# Mutations in a minibinder against a response regulatory domain-containing protein

The target is a response regulatory domain-containing protein, possibly a single domain of it.

Target sequence: MIVDDHARFRAQAAELLRLERFSVVGTAETGAGGVELSRHLTPDLVLLDVALPDANGFDLVGAVHATGAAVVLTSSRSYHDYGTRVTDSGADGFISKAELTGEAIRSLLR

Starting binder sequence: SREEVRRLQRESRRVLEKIRGRISEEDFRAVMEIIETRSEGALRQILRLLRMAAGTGDEAKLQRIINVIIGLYGPQ

In silico complex, binder last:
Amino acid sequence: MIVDDHARFRAQAAELLRLERFSVVGTAETGAGGVELSRHLTPDLVLLDVALPDANGFDLVGAVHATGAAVVLTSSRSYHDYGTRVTDSGADGFISKAELTGEAIRSLLR
Amino acid sequence: SREEVRRLQRESRRVLEKIRGRISEEDFRAVMEIIETRSEGALRQILRLLRMAAGTGDEAKLQRIINVIIGLYGPQ
């Protein structure tokens, strides 16, 4: 599942994941929408944007984890721009949007 | 490594040339610029996508793959 408010990134990330043999079960444009959809769809993995119109993605990791999903944070910024916030969130990983690849997701999930 | 980046760039250019006649010149130039400027990790993914594009006879699938490369790894 992909949670991101940028339509182009949502569309092209979904297509990349389908080409990489992932099933994209849904997308959301807001943090609240992403959490709610995760409860309904119970995805194995959520790509969660840090900068959402209604929320900070770091604060949503717990709610998404409660649905049983792995959470990979995504951002237009690098991991190092966030100090300890990625680790403190409890997310399963972080991938900058420019470095999104099937291999990067698989490495984080084993 | 710089050696691996150069290897991936050469391979990616070779595969892109194979599909040149099946894509617009604008898309060819955009993908070529991406190949020349991206990191090793992105280049591995780009090469994988280019090989899928070269391997399909489905022109709509080819164009979707090119759009993914440009949309994720191209300028904004």
């Amino acid at each position: 599942m992909i949670v991101d408010d940028h339509a182009r990134f949502r569309a092209q990330a979904a297509e990349l994941l389908r080409l990489e043999r992932f099933s994209v079960v849904g997308t959301a444009e807001t943090g609240a929408g992403g959490v709610e959809l995760s409860r309904h769809l119970t995805p194995d993995l959520v790509l969660l944007d840090v900068a959402l119109p209604d929320a900070n993605g770091f604060d949503l990791v717990g709610a998404v984890h409660a649905t049983g999903a792995a959470v990979v944070l995504t951002s237009s910024r690098s991991y190092h721009d966030y100090g300890t916030r990625v680790t403190d969130s409890g997310a399963d990983g972080f991938i900058s949007k420019a470095e999104l690849t099937g291999e990067a997701i698989r490495s984080l999930l084993r | 490594s710089r050696e691996e980046v150069r290897r991936l760039q050469r391979e990616s250019r070779r595969v892109l040339e194979k599909i040149r006649g099946r894509i617009s010149e604008e898309d060819f130039r955009a993908v070529m610029e991406i190949i020349e400027t991206r990191s090793e990790g992105a280049l591995r993914q780009i090469l994988r996508l280019l090989r899928m594009a070269a391997g399909t006879g489905d022109e709509a699938k080819l164009q979707r793959i090119i759009n993914v490369i440009i949309g994720l790894y191209g300028p904004q």

All structures and binding outcomes here are computed predictions that have not been tested by experiment.

## Trial 1: Y73D

The mutation Y73D, in helix 4 of the binder, makes predicted binding much weaker than in the starting design. Y73 rests against target A98 and hydrogen bonds to the backbone of target L100. With aspartate, the binder can no longer be placed reliably on the target. The short side chain probably cannot span the same distance, and it puts a negative charge where an aromatic ring covered a nonpolar group. The starting design remains the current lead.

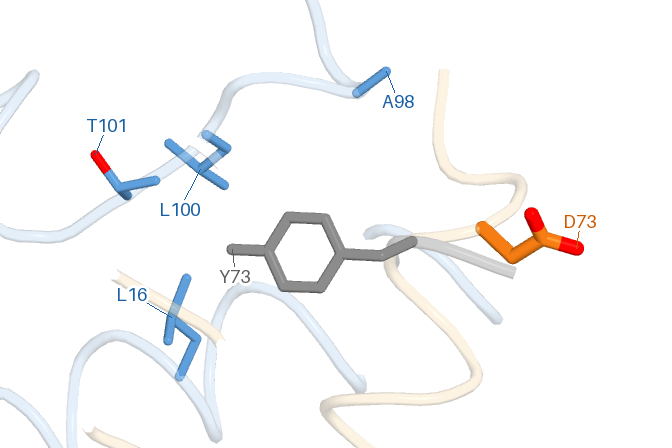
Y73D is overlaid on the earlier design's pose, with the old side chain in gray, the new one in orange and target L16, A98, L100 and T101 in blue. Here and below, any dashes link polar atoms that lie close in one sampled model; the text goes by what most predictions agree on, which may be fewer bonds.

## Trial 2: G55A

With G55A in binder helix 3, the modelled interface deteriorates, and the mutation is dropped. Neither residue makes a lasting contact with the target. Elsewhere, binder R48 is no longer close to the similarly charged target R106, which should if anything help, so the contacts do not explain the result. Glycine may allow a backbone shape that alanine adopts less easily.

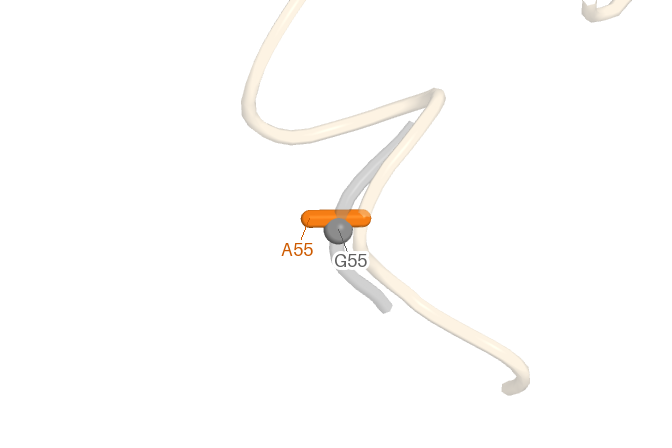
G55A is shown with no target residue near enough to be drawn.

## Trial 3: Q45E

Predicted binding is far weaker after Q45E in binder helix 3. Q45 lies against target L16 and T101 and hydrogen bonds to target E20 and the backbone of target G102, whereas the variant has no dependable bound arrangement. Glutamate has nearly the shape of glutamine, but its carboxylate cannot donate a hydrogen bond and is likely to repel target E20. The current lead keeps Q45.

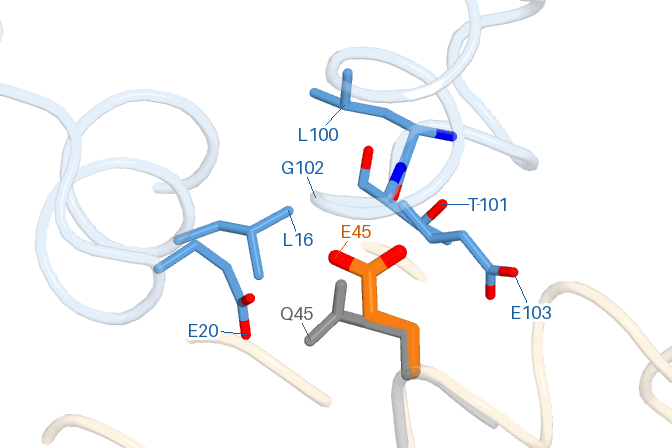
Q45E is overlaid on the earlier design's pose beside target L16, E20, T101 and G102.

## Trial 4: Q45L

Q45L, at the same binder position, also makes the modelled interface deteriorate sharply. The binder's placement again becomes uncertain. Leucine carries no charge and could in principle suit target L16, but its side chain cannot hydrogen bond to target E20 or G102. Taken with Q45E, this suggests that the site needs a neutral polar group able to donate hydrogen bonds, and the glutamine stays.

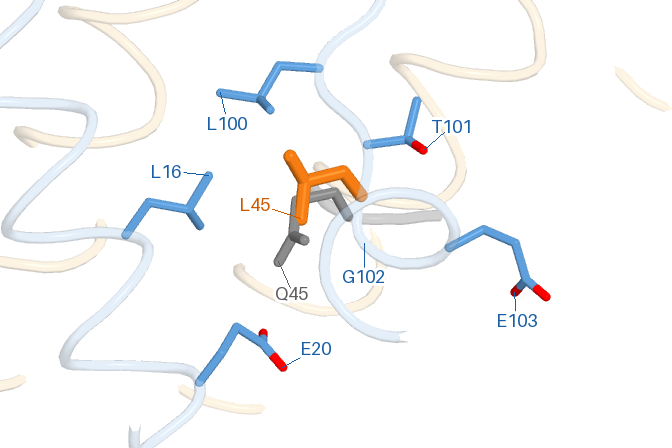
Q45L is shown among target L16, E20, T101 and G102.

## Trial 5: L49Y

The mutation L49Y in binder helix 3 gives much weaker predicted binding and is discarded. L49 makes a nonpolar contact with target L16, while the tyrosine variant settles into no reliable complex. Tyrosine is longer and more rigid than leucine and ends in a hydroxyl, so it may crowd the space between binder and target.

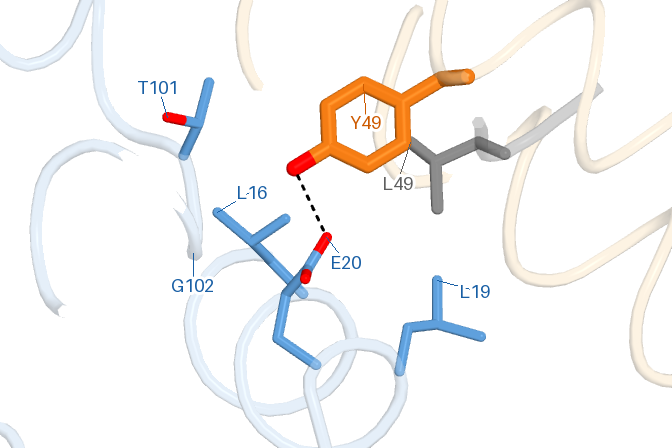
L49Y appears beside target L16, L19 and E20.

## Trial 6: L72I

The modelled interface deteriorates with L72I in binder helix 4. Isoleucine touches the same target residues as leucine: F9, Q12, A13 and L16. Farther away, however, binder Q45 loses its hydrogen bond to the backbone of target G102, and binder R48 is no longer near target R106. Isoleucine branches closer to the backbone, which may shift how the binder sits and disturb a distant bond. L72 is retained.

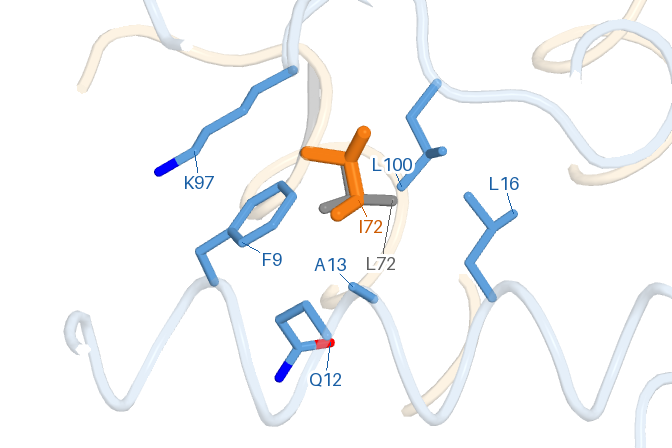
L72I is shown with target F9, Q12, A13 and L16.

## Trial 7: R44Y

R44Y, in binder helix 3, leaves predicted binding far weaker, so the arginine stays. R44 only grazes target E103, yet the variant cannot be positioned with confidence. So slight a contact does not readily explain so large an effect. Arginine may offer a longer-range attraction to this acidic part of the target, or the tyrosine ring may fit poorly.

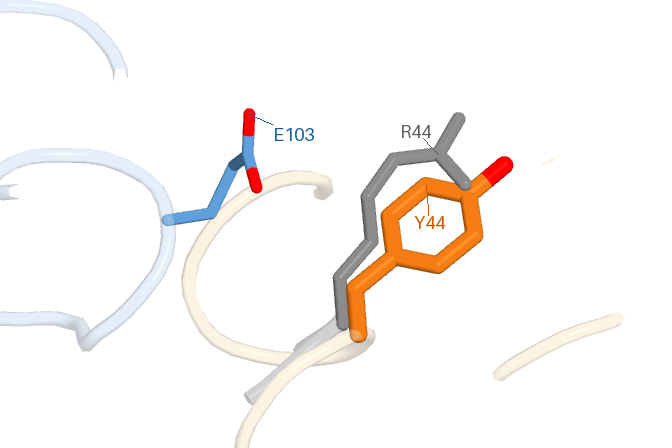
R44Y is shown near target E103.

## Trial 8: R38A

Predicted binding is stronger with R38A, in the loop between binder helices 2 and 3, and this variant becomes the current lead. Neither arginine nor alanine holds a steady contact with the target. Binder R48 loses its proximity to target R106, but that also happens with G55A and L72I, so reduced repulsion is an unconvincing explanation. An effect on loop shape is possible, although the contacts leave the cause open.

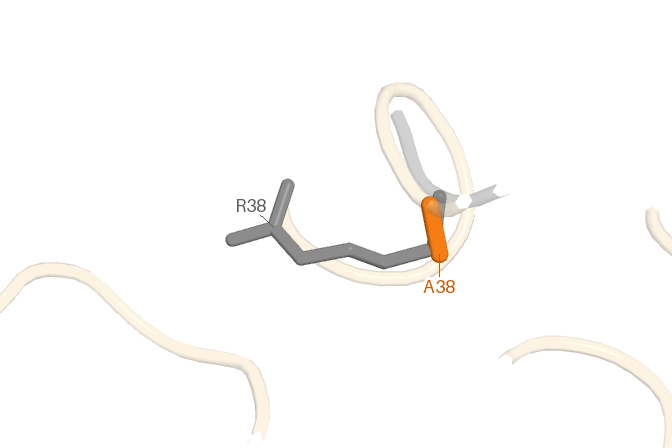
R38A is shown with no target residue within drawing distance.

## Trial 9: G41Y

Adding G41Y to helix 3 of the current lead makes the modelled interface deteriorate severely. G41 lightly brushes target E99 and T101. Tyrosine presses against E99 but no longer touches T101. Glycine, having no side chain, probably lets the helix approach this target loop more closely than a bulky ring allows. Despite the new packing, the mutation is not kept.

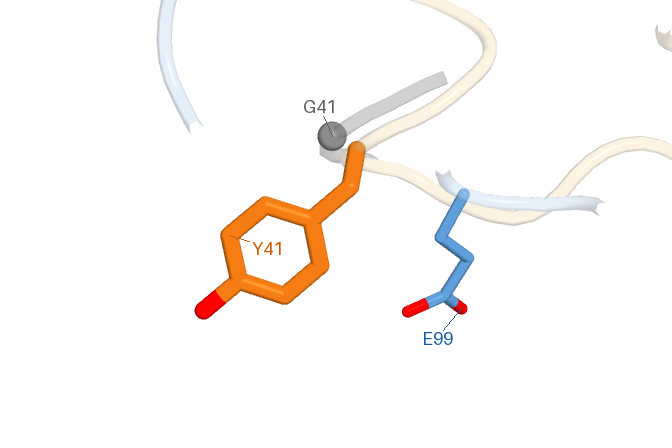
G41Y appears next to target E99.

## Trial 10: L72W

After L72W in binder helix 4, predicted binding is much weaker. Leucine nestles against target F9, Q12, A13 and L16, whereas tryptophan leaves the binding mode unresolved. Its double ring is probably too large for the site. Together with L72I, this suggests that shape matters here as well as hydrophobicity, and the current lead keeps leucine.

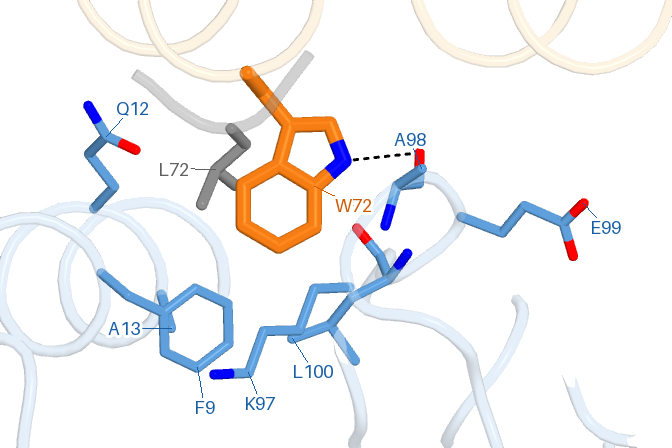
L72W is shown with target F9, Q12 and A13 and the target loop from K97 to L100.

## Trial 11: T37R

The modelled interface improves with T37R in binder helix 2, which joins R38A in the current lead. Neither threonine nor arginine consistently touches the target, so no direct contact accounts for the gain. Arginine generally suits a helix better than threonine does, and it restores the positive charge removed next door by R38A. Either effect could contribute, but this trial cannot distinguish them.

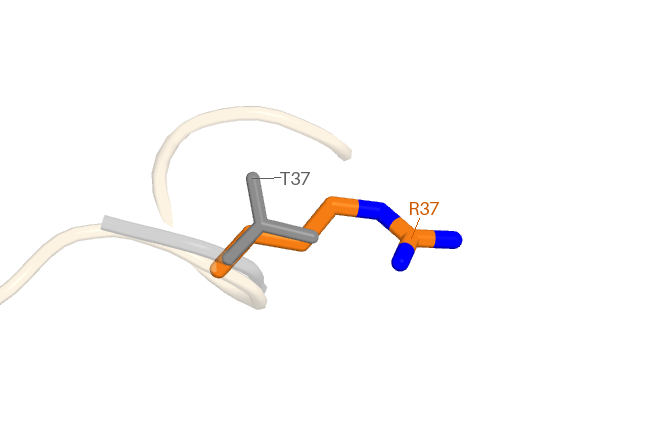
T37R is shown without target residues, as none lies close enough.

## Trial 12: L49E

L49E in binder helix 3 makes predicted binding far weaker and is set aside. In place of leucine's contact with target L16, there is no trustworthy bound structure. Glutamate would bring a charge against nonpolar target L16 and L19 and near acidic target E20. The cost of stripping water from that charge, along with repulsion, is a plausible cause.

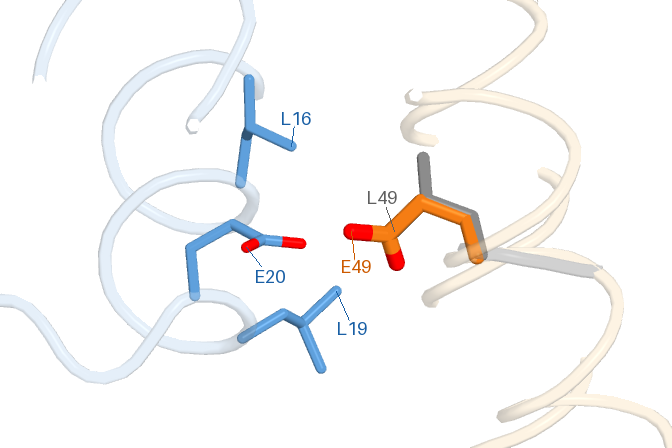
L49E is overlaid on the earlier design's pose beside target L16, L19 and E20.

## Trial 13: R48N

With R48N in binder helix 3, the modelled interface deteriorates greatly. In the current lead, R48 forms a salt bridge with target E20 and is once again near target R106. Asparagine is short and neutral, so it cannot form that bridge, and the variant has no well-defined position on the target. The attraction to E20 appears to outweigh any repulsion from R106, and R48 is kept.

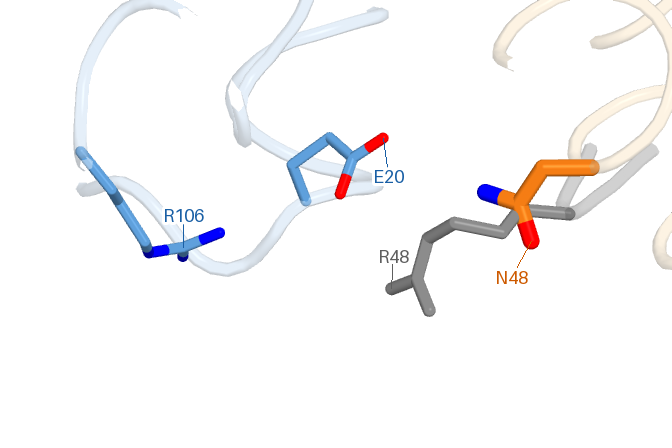
R48N is shown with target E20 and R106.

## Trial 14: A42V

Predicted binding becomes much stronger with A42V in binder helix 3, and the mutation is carried forward with T37R and R38A. Alanine only skims target A98, E99 and T101, while valine packs against target E99. The added methyl groups probably fill a small gap beside this target loop, since even glutamate has a nonpolar stem to pack against. G41Y reaches the same target residue with the opposite result, which suggests that the size and position of added bulk both matter.

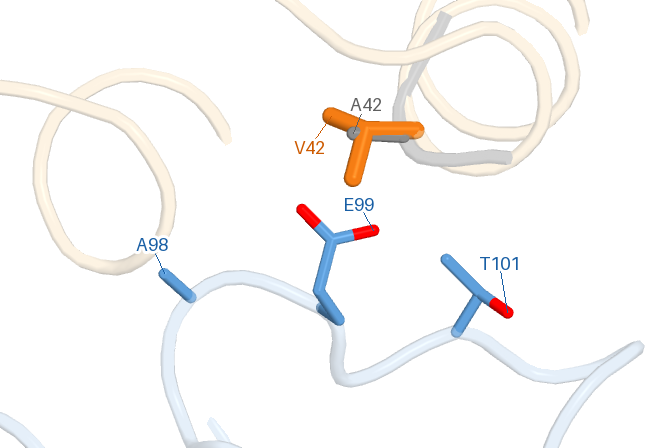
A42V appears beside target A98, E99 and T101.

## Trial 15: I70W

I70W in binder helix 4 leaves predicted binding essentially unchanged. Isoleucine has no persistent target contact, whereas tryptophan reaches target R8. Aromatic rings can lie favorably against arginine, but here the contact may be too exposed to add much. The current lead retains I70.

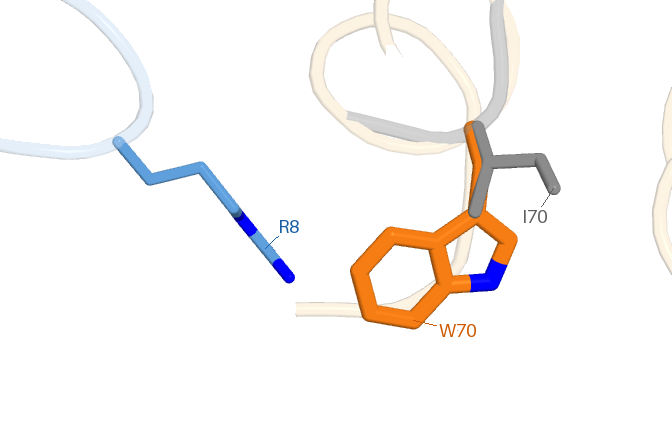
I70W is shown next to target R8.

## Trial 16: L49V

The modelled interface holds about steady with L49V in binder helix 3. In the current lead, L49 lies against target L16 and L19, while the shorter valine makes only glancing contact with target L19 and E20. Meanwhile, binder L72 regains a contact with target A13 seen in earlier designs, which may compensate. Set beside L49Y and L49E, the result suggests that a modest aliphatic side chain matters more here than leucine's exact contacts. The mutation is not adopted.

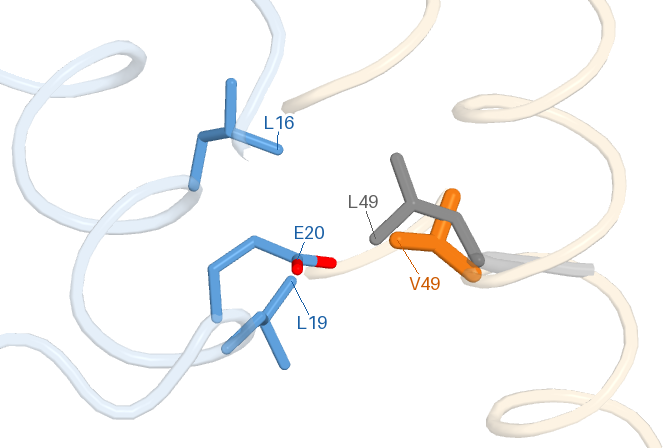
L49V is shown with target L16, L19 and E20.

## Trial 17: N67D

Predicted binding is about the same after N67D in binder helix 4. Asparagine and aspartate are similar in size, and each only just reaches target Q12. The new charge probably remains in water at the edge of the interface, where it costs little. The current lead keeps N67.

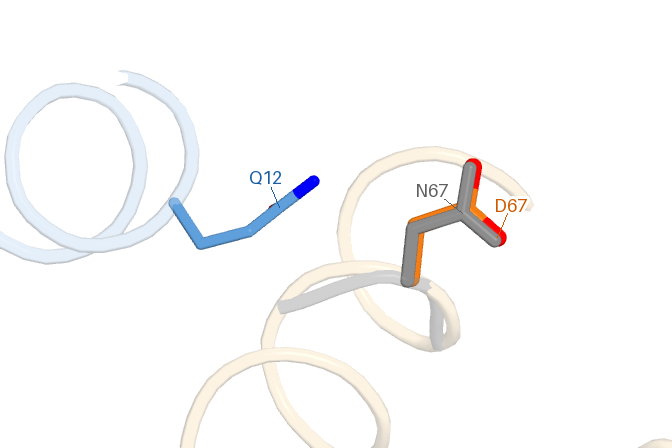
N67D appears near target Q12.

## The design with T37R, R38A and A42V

The best design overall carries T37R, R38A and A42V. Its predicted binding is much stronger than that of the starting design, and its interface is modelled with confidence.

Final binder sequence: SREEVRRLQRESRRVLEKIRGRISEEDFRAVMEIIERASEGVLRQILRLLRMAAGTGDEAKLQRIINVIIGLYGPQ

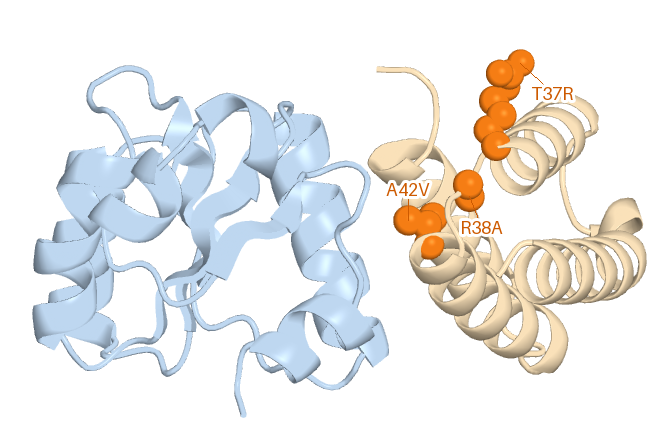
The whole final complex shows the target in pale blue, the binder in pale orange and the side chains changed by T37R, R38A and A42V as orange spheres.

## What this target wants from a binder

The predictions favor aliphatic side chains against the target's helical surface from F9 to L19. Binder L72 covers target F9, Q12 and L16, and leucine fares better there than isoleucine or tryptophan. Binder L49 meets target L16 and L19, with valine about equally suitable. Binder M52 and I65 also touch target L19, and binder V68 packs against target E15 and L16 while making a backbone hydrogen bond to target Q12, although no trial tests these positions.

Around this patch, the models favor closely matched polar groups. Binder Q45 offers a neutral amide to target E20 and the backbone of target G102, and binder R48 supplies a positive charge for target E20. Arginine is also preferred to tyrosine at binder position 44. The salt bridge from binder R64 to target E15 and the hydrogen bond from binder S39 to target E99 are present but untested.

Along the target loop from A98 to T101, the predictions favor tyrosine over aspartate at binder position 73, valine over alanine at 42 and glycine over tyrosine at 41. Away from the interface, they prefer binder R37, A38 and G55, for reasons the contacts do not reveal.

The changes to avoid, according to the models, are acidic residues at binder positions 45, 49 and 73, large rings at 41, 44, 49 and 72, and loss of the polar interactions at 45 and 48. An added contact alone, as with I70W, does not ensure stronger predicted binding. The largest predicted gain comes from slightly enlarging a side chain that already lies close to the target.